# Antibody variants against a bacterial DUF3764 protein

The target is a bacterial DUF3764 domain-containing protein.

Target sequence: MAKFALIKFKINNDFHDWEQVFYSHQPLARQAGILELFHAKQADDPSSVAVLMTASSFDVFDDFMKNAAEEIASSGHILESTEVTMYEN

Starting antibody Fv, numbered sequentially along each chain: VH: EVQLVQSGAEVKKPGASVKVSCKASGYSFTKDVFHWVRQAPGQGLEWIGYIFVKNGDATYRRKFQGRVTMTADTSTSTVYMELSSLRSEDTAVYYCARRNNILIHAGFPYWGQGTLVTVSS VL: DVQVTQSPSSLSASVGDRVTITCRSSQSSPFFWSNNLLSWYLHKPGKAPQLLIYEVSKRASGVPDRFSGSGSGTDFTLTISSLQPEDFATYYCQQFSNSTITFGQGTKVEIK

Predicted starting complex, target first:
Amino acid sequence: MAKFALIKFKINNDFHDWEQVFYSHQPLARQAGILELFHAKQADDPSSVAVLMTASSFDVFDDFMKNAAEEIASSGHILESTEVTMYEN
Amino acid sequence: EVQLVQSGAEVKKPGASVKVSCKASGYSFTKDVFHWVRQAPGQGLEWIGYIFVKNGDATYRRKFQGRVTMTADTSTSTVYMELSSLRSEDTAVYYCARRNNILIHAGFPYWGQGTLVTVSS
Amino acid sequence: DVQVTQSPSSLSASVGDRVTITCRSSQSSPFFWSNNLLSWYLHKPGKAPQLLIYEVSKRASGVPDRFSGSGSGTDFTLTISSLQPEDFATYYCQQFSNSTITFGQGTKVEIK
Repeated sequence: MAKFALIKFKINNDFHDWEQVFYSHQPLARQAGILELFHAKQADDPSSVAVLMTASSFDVFDDFMKNAAEEIASSGHILESTEVTMYEN
Repeated sequence: EVQLVQSGAEVKKPGASVKVSCKASGYSFTKDVFHWVRQAPGQGLEWIGYIFVKNGDATYRRKFQGRVTMTADTSTSTVYMELSSLRSEDTAVYYCARRNNILIHAGFPYWGQGTLVTVSS
Repeated sequence: DVQVTQSPSSLSASVGDRVTITCRSSQSSPFFWSNNLLSWYLHKPGKAPQLLIYEVSKRASGVPDRFSGSGSGTDFTLTISSLQPEDFATYYCQQFSNSTITFGQGTKVEIK
């Protein structure tokens, strides 16, 4: 049973700069068993970003996010704006 | 050095509004998020909401939705919190607090000195 | 919304005592952000709150090492290993989850 996290947040920098940090972390995410399905800026508000990720369990997400906390904080991601919705199939 | 300096104490009647200011020092003002927290006499700390200065987006705790407005003035590096339709239970010390969004900190290392708002008839 | 409950509401202690304060968050959907974004504050009347611990166990700058934080999941602990005269205050935990901030109701540490 796959788990999905839809993560929506605001960024304090340009989408391109945020995206470079996001790309730099994706090899480590894949090694941890987390696959990105998409990331995008909102069409009428480029400071709003959505990411959809999938993994085999929510514990995998939790462990990865603990280890990536510094990079998330430095990416331009505004932690206060974060909304996570969990899905499963 | 990071400093947050708030406006002075206010006395208001029920039904009035109050606008508290918080002037920040620091180059990164427009990249920052500013929170407002209050403490009523004999009570604990209560989060009110935050404002993201870059675009003026604010998020309010549901309890305050419709009565609170937060704004920012980048030319003076000042954030404001306005609370309307005041009641006696809004008597509290109001604090602004700040986190540098670039640094990995979950808490607020920087606080204003507090602004006492007294609501009495 | 995430609920955060501190225990005890108050305690009496002497200088030199070991003090333990607990903070329990409610179980919500797995927002693992909240497990890593728990902070502790010291608050004295007439003063701004002072950050002691962030990210569960990390001491803020200038905070003495008698303060330590621990915990995981929904249960978190602040420990003061040897209480000093300046430590008589009210302590708050703070959890950040899903665009909201929740403080515990506070724990008043009083001189015995």

All structures and outcomes here are computed predictions, not laboratory measurements.

## Round 1

Q: Heavy-chain Ala106 in CDR-H3 has no stable contact, while light-chain Phe32 in CDR-L1 lies against target Phe61, Asp62 and Met65. Do A106M and F32K make predicted binding tighter or looser?

A: Much tighter, and this variant becomes the parent sequence. Met106 reaches target Leu79 and Glu80, Lys32 forms a salt bridge with target Asp59, and light-chain Phe31 picks up target Asp62 and Met65. Filling a gap and complementing an acidic helix may both contribute.

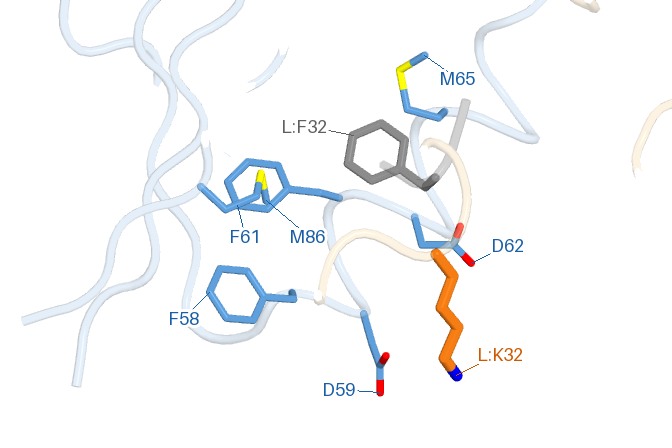
Light-chain F32K near target Asp59, Asp62 and Met65, with the old side chain gray, the new one orange and target residues blue. Here and below, any dashes link polar atoms that lie close in one sampled model; the text goes by what most predictions agree on, which may be fewer bonds.

## Round 2

Q: Light-chain Pro30 in CDR-L1 touches target Phe58 and Met86, and light-chain Ser99 in CDR-L3 hydrogen-bonds to target Ser81's backbone. True or false: P30N with S99N is predicted to outperform the parent sequence.

A: False, they roughly tie, so neither change is kept. Asn30 retains only target Phe58, while Asn99 hydrogen-bonds to target Thr82 and Glu83. The new bonds may offset the lost packing.

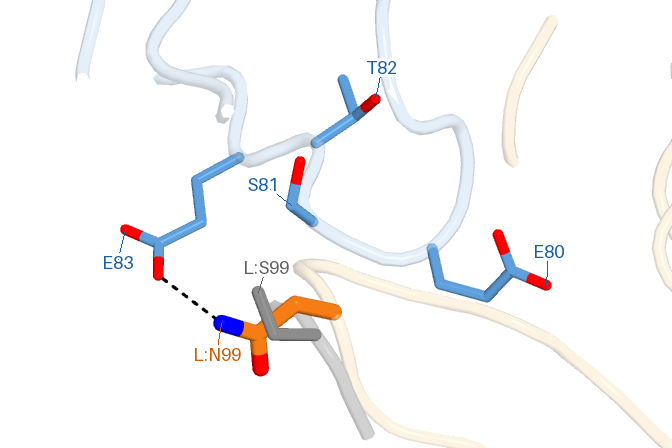
Light-chain S99N beside target Ser81, Thr82 and Glu83.

## Round 3

Q: Light-chain Trp33 in CDR-L1 covers target Met65 and Leu79, and its backbone bonds to target Asp62. Light-chain Ser99 bonds to target Ser81. True or false: W33I with S99H costs predicted binding.

A: True, modelled binding weakens, and the parent sequence stays. Ile33 touches target Met65 and Lys66 but misses Leu79, and His99 meets target Ser81 without the hydrogen bond. Either loss could matter.

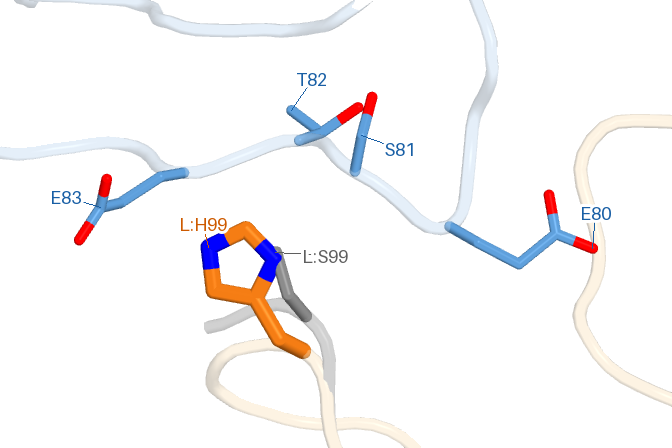
Light-chain S99H beside target Glu80 and Ser81.

## Round 4

Q: In CDR-H2, heavy-chain Tyr50 rests on target Glu80, and heavy-chain Phe52 on target Asn12 and Ile78. Would ordering Y50K with F52H give a better predicted binder?

A: No, a far worse one, which is dropped. The complex cannot be placed reliably, so its contacts are unknown. More polar side chains may be poor substitutes for this aromatic packing.

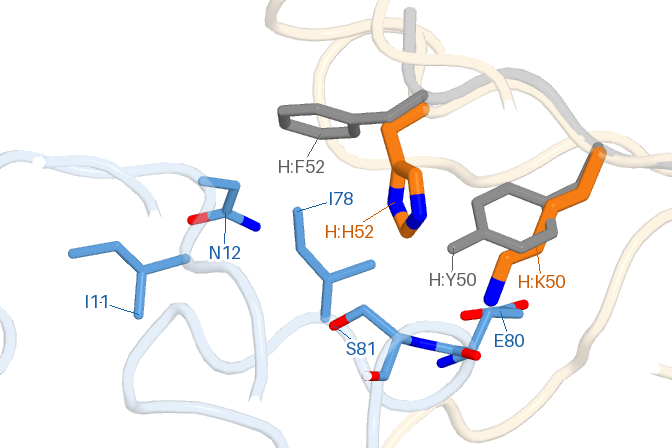
Heavy-chain Y50K and F52H, laid onto the parent's pose, near target Asn12, Ile78 and Glu80.

## Round 5

Q: Heavy-chain Lys54 in CDR-H2 hydrogen-bonds to target Asn12's backbone, and heavy-chain Ile104 in CDR-H3 contacts target Ala69, Ile72 and Ala73. Evaluate K54H with I104F: better, worse or equivalent?

A: A better predicted binder, and both changes carry forward. Phe104 keeps those helix contacts and adds target Met65, His77 and Leu79, while His54 only grazes target Asn12. The larger ring plausibly fills this mostly hydrophobic patch better, though its effect is not isolated.

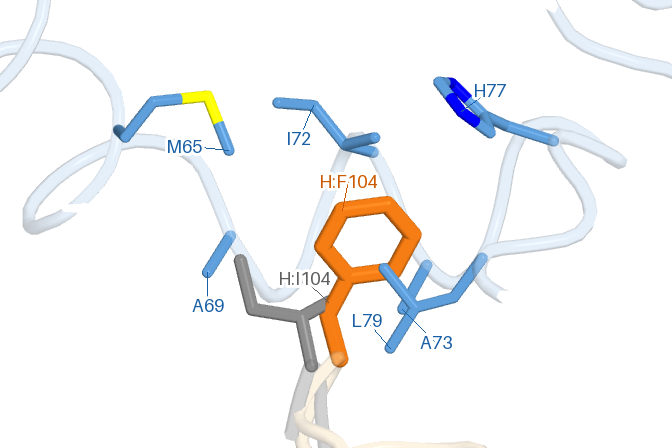
Heavy-chain I104F among target Met65, Ile72, His77 and Leu79.

## Round 6

Q: In CDR-L1, light-chain Ser29 brushes target Met86, and light-chain Pro30 sits against target Phe58 and Met86. Do S29R and P30L tighten or loosen modelled binding?

A: Neither, and the parent sequence stands. Arg29 finds no lasting partner, while Leu30 preserves both of proline's contacts. Another nonpolar side chain apparently serves about as well there.

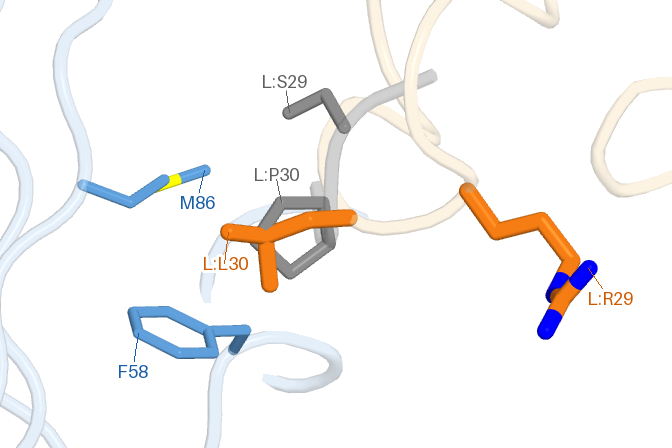
Light-chain S29R and P30L near target Phe58 and Met86.

## Round 7

Q: Heavy-chain Asn101 in CDR-H3 skims target Ala73, as light-chain Ser29 does target Met86. True or false: N101Y with S29I is expected to outperform the parent sequence.

A: False, it is predicted to fall far behind and is discarded. Neither new residue holds a contact. Heavy-chain Phe104 loses target His77 and light-chain Pro30 loses target Met86, but these shifts do not explain so large a drop.

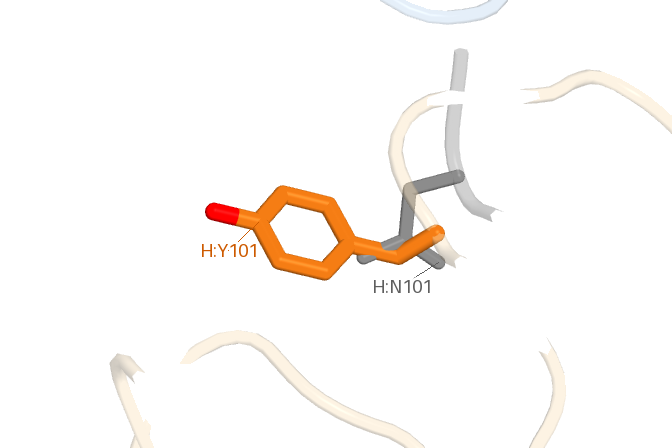
Heavy-chain N101Y, with no target residue close enough to draw.

## Round 8

Q: Light-chain Ser29 just reaches target Met86, and light-chain Ser99 now hydrogen-bonds to target Glu80's backbone. True or false: S29E with S99Y costs predicted binding.

A: True, a great deal, so neither is kept. Glu29 has no stable contact, Tyr99 bonds to target Glu83 instead of Glu80, and light-chain Pro30 leaves target Phe58 and Met86. Tyrosine's bulk may displace the light chain, or the target's acidic surface may disfavor glutamate.

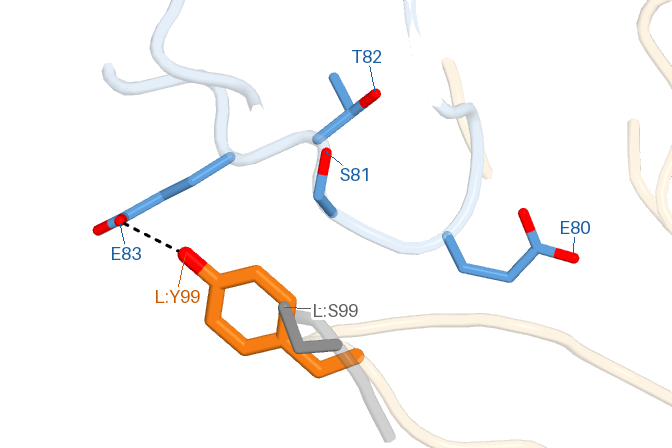
Light-chain S99Y beside target Glu80, Ser81 and Glu83.

## Round 9

Q: In CDR-H3, heavy-chain Ile102 grazes target Glu70 and Ala73, while heavy-chain Phe104 spans the patch around target Ile72. Would ordering I102D with F104L give a better predicted binder?

A: No, an equivalent one, so the parent sequence remains. Asp102 stays peripheral, and Leu104 holds target Ala69, Ile72, Ala73 and Leu79 but not Met65 or His77. Leucine seems to cover enough of the patch without a ring.

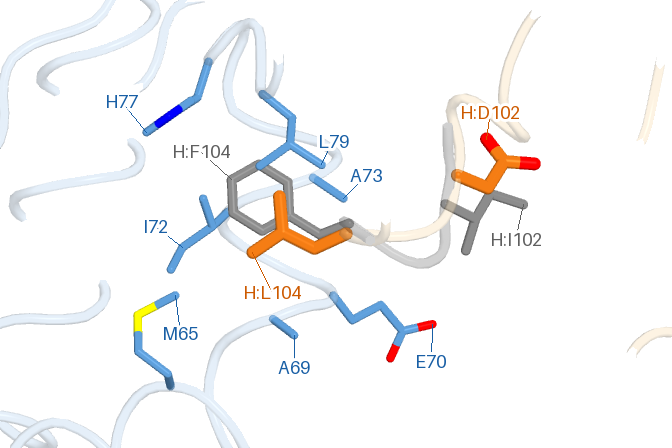
Heavy-chain I102D and F104L near target Glu70, Ile72, Ala73 and Leu79.

## Round 10

Q: Heavy-chain Lys31 in CDR-H1 hydrogen-bonds to target Asn12, and light-chain Phe96 in CDR-L3 leans on target Glu80. Evaluate K31A with F96N: better, worse or equivalent?

A: A far worse predicted binder, and it is set aside. Neither smaller residue maintains contact. Losing hold of two target loops probably explains the drop, although the share of each is unknown.

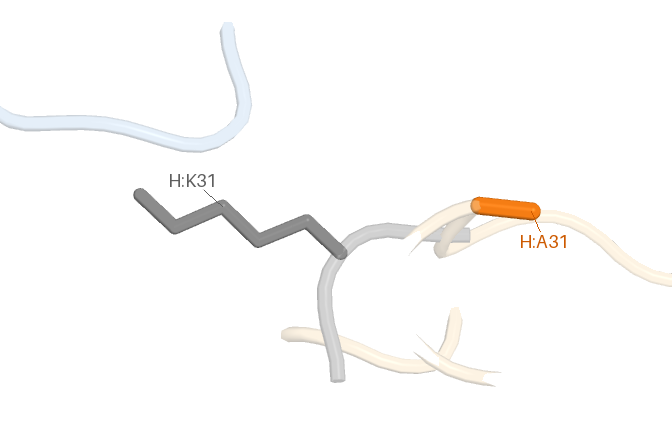
Heavy-chain K31A, with the old binder laid onto the new pose and no target residue near enough to draw.

## Round 11

Q: Heavy-chain Asp57 in CDR-H2 forms a salt bridge with target Lys10. Heavy-chain Arg99 in CDR-H3 forms another with target Glu80 and touches target Leu79. Do D57E and R99N make predicted binding tighter or looser?

A: Far looser, unfortunately, and both are dropped. No trustworthy pose emerges. Since D57E preserves charge, removing the arginine is the likelier cause, though this pair cannot establish that.

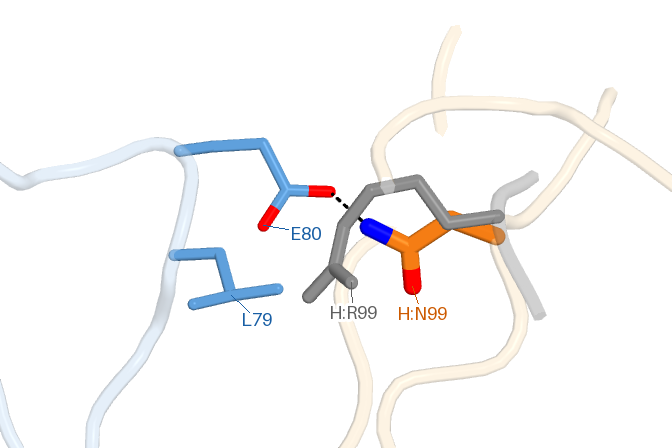
Heavy-chain R99N near target Leu79 and Glu80.

## Round 12

Q: In CDR-L1, light-chain Phe31 nestles among target Phe61, Asp62, Met65, Val84 and Met86, and light-chain Lys32 pairs with target Asp59. True or false: F31R with K32N is predicted to outperform the parent sequence.

A: False, it falls far short and is not kept. Arg31 touches target Phe58 and forms a salt bridge with target Asp62, while Asn32 has no steady partner. The new bridge apparently cannot replace both the hydrophobic packing and the old bridge.

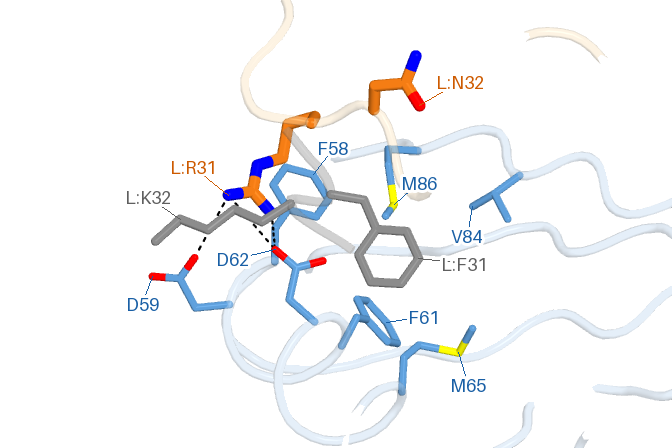
Light-chain F31R and K32N near target Phe58, Asp59, Asp62 and Met65.

## Round 13

Q: Heavy-chain Val33 in CDR-H1 abuts target Glu80, and heavy-chain Phe52 touches target Ile78. True or false: V33K with F52D costs predicted binding.

A: True, the modelled loss is large, and the parent sequence stays. The pose is too uncertain to read. Lysine may crowd target Glu80 despite its complementary charge, and aspartate is probably a poor neighbor for nonpolar target Ile78.

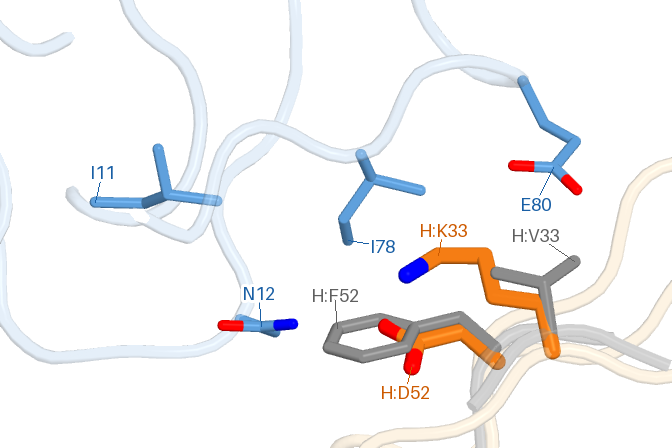
Heavy-chain V33K and F52D, laid onto the parent's pose, near target Ile78 and Glu80.

## Round 14

Q: Heavy-chain His35 in CDR-H1 hydrogen-bonds to target Glu80, while heavy-chain His54 brushes target Asn12. Would ordering H35V with H54V give a better predicted binder?

A: No, a much worse one, with no dependable pose, and it is discarded. Valine's side chain cannot hydrogen-bond, and His35 had the more substantial contact, which makes H35V the stronger suspect.

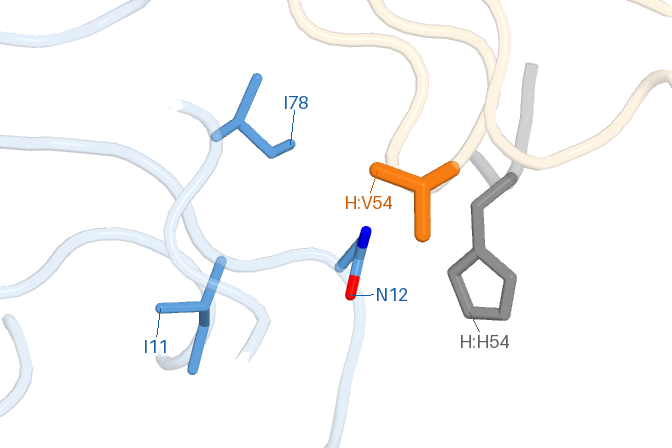
Heavy-chain H54V near target Ile11, Asn12 and Ile78.

## Round 15

Q: In CDR-H2, heavy-chain Phe52 rests against target Ile78, and heavy-chain Asn55 has no consistent contact. Evaluate F52I with N55D: better, worse or equivalent?

A: A better predicted binder, which becomes the parent sequence. Ile52 retains target Ile78, Asp55 adds a salt bridge to target Lys10, and heavy-chain His54 gains a hydrogen bond to target Asn12's backbone. The pair probably improves charge matching while preserving nonpolar packing.

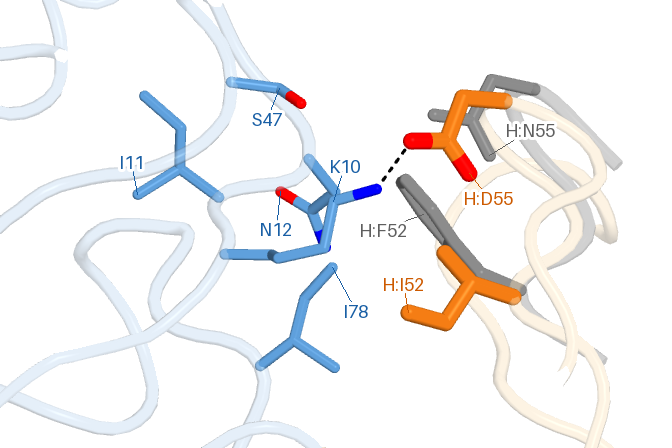
Heavy-chain F52I and N55D near target Lys10, Asn12 and Ile78.

## Round 16

Q: Heavy-chain Lys31 bonds to target Asn12's backbone, and light-chain Trp33 engages target Asp62 and Met65. Do K31N and W33I tighten or loosen predicted binding?

A: They loosen it, so neither carries forward. Ile33 keeps both contacts, but Asn31 only skims target Asn12, and heavy-chain His54 loses its bond there. As in round 3, light-chain Phe31 loses target Met65, suggesting that tryptophan supports its neighbors. Either change could be responsible.

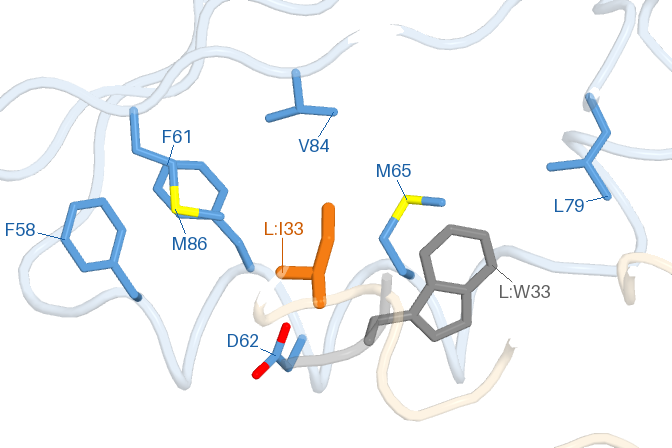
Light-chain W33I near target Asp62, Met65 and Leu79.

## Round 17

Q: Heavy-chain Asp55 pairs with target Lys10, and light-chain Leu37 in CDR-L1 grazes target Leu79. True or false: D55Y with L37F is predicted to outperform the parent sequence.

A: False, it is expected to underperform and is dropped. Tyr55 bonds to target Ile11's backbone and touches target Ser47, while Phe37 settles against target Leu79. These gains may not repay the lost salt bridge and reduced CDR-L1 packing against target Met65 and Met86.

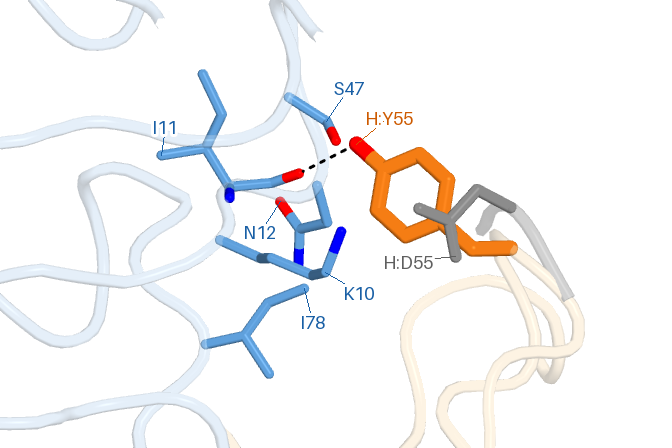
Heavy-chain D55Y near target Lys10, Ile11 and Ser47.

## What the predictions favor

The best design carries heavy-chain F52I, K54H, N55D, I104F and A106M with light-chain F32K. It is predicted to bind far better than the start, with a confidently modelled interface.

Final sequence: VH: EVQLVQSGAEVKKPGASVKVSCKASGYSFTKDVFHWVRQAPGQGLEWIGYIIVHDGDATYRRKFQGRVTMTADTSTSTVYMELSSLRSEDTAVYYCARRNNILFHMGFPYWGQGTLVTVSS VL: DVQVTQSPSSLSASVGDRVTITCRSSQSSPFKWSNNLLSWYLHKPGKAPQLLIYEVSKRASGVPDRFSGSGSGTDFTLTISSLQPEDFATYYCQQFSNSTITFGQGTKVEIK

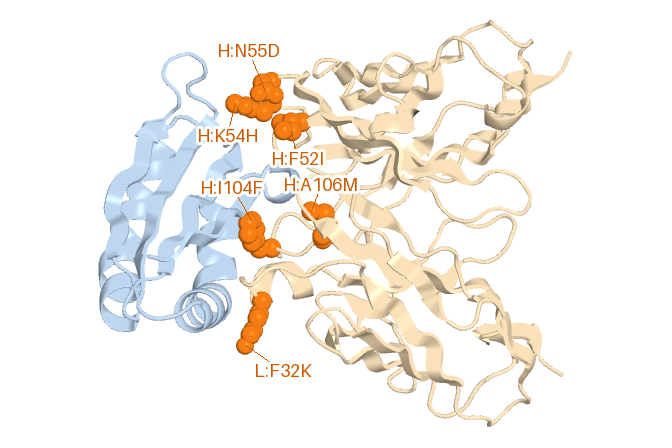
The final complex, with the target pale blue, the binder pale orange and side chains that differ from the start as orange spheres.

The predictions favor enclosing target Glu80 with a positive charge from heavy-chain Arg99, a hydrogen bond from heavy-chain His35, and packing from heavy-chain Val33, Tyr50 and Met106 and light-chain Phe96. Nearby, they favor acidic heavy-chain residues 55 and 57 facing target Lys10, a nonpolar heavy-chain residue 52 on target Ile78, and hydrogen bonds from heavy-chain Lys31 and His54 to target Asn12.

Along the target's helices, they favor phenylalanine or leucine at heavy-chain 104, aromatic rings at light-chain 31 and 33, and light-chain Lys32 opposite target Asp59.

Because the changes come in pairs, advice on any one position is an inference. The predictions argue against shrinking the residues around target Glu80 or replacing them with lysine, putting charges on the central hydrophobic contacts, and placing a bulky ring at light-chain 99.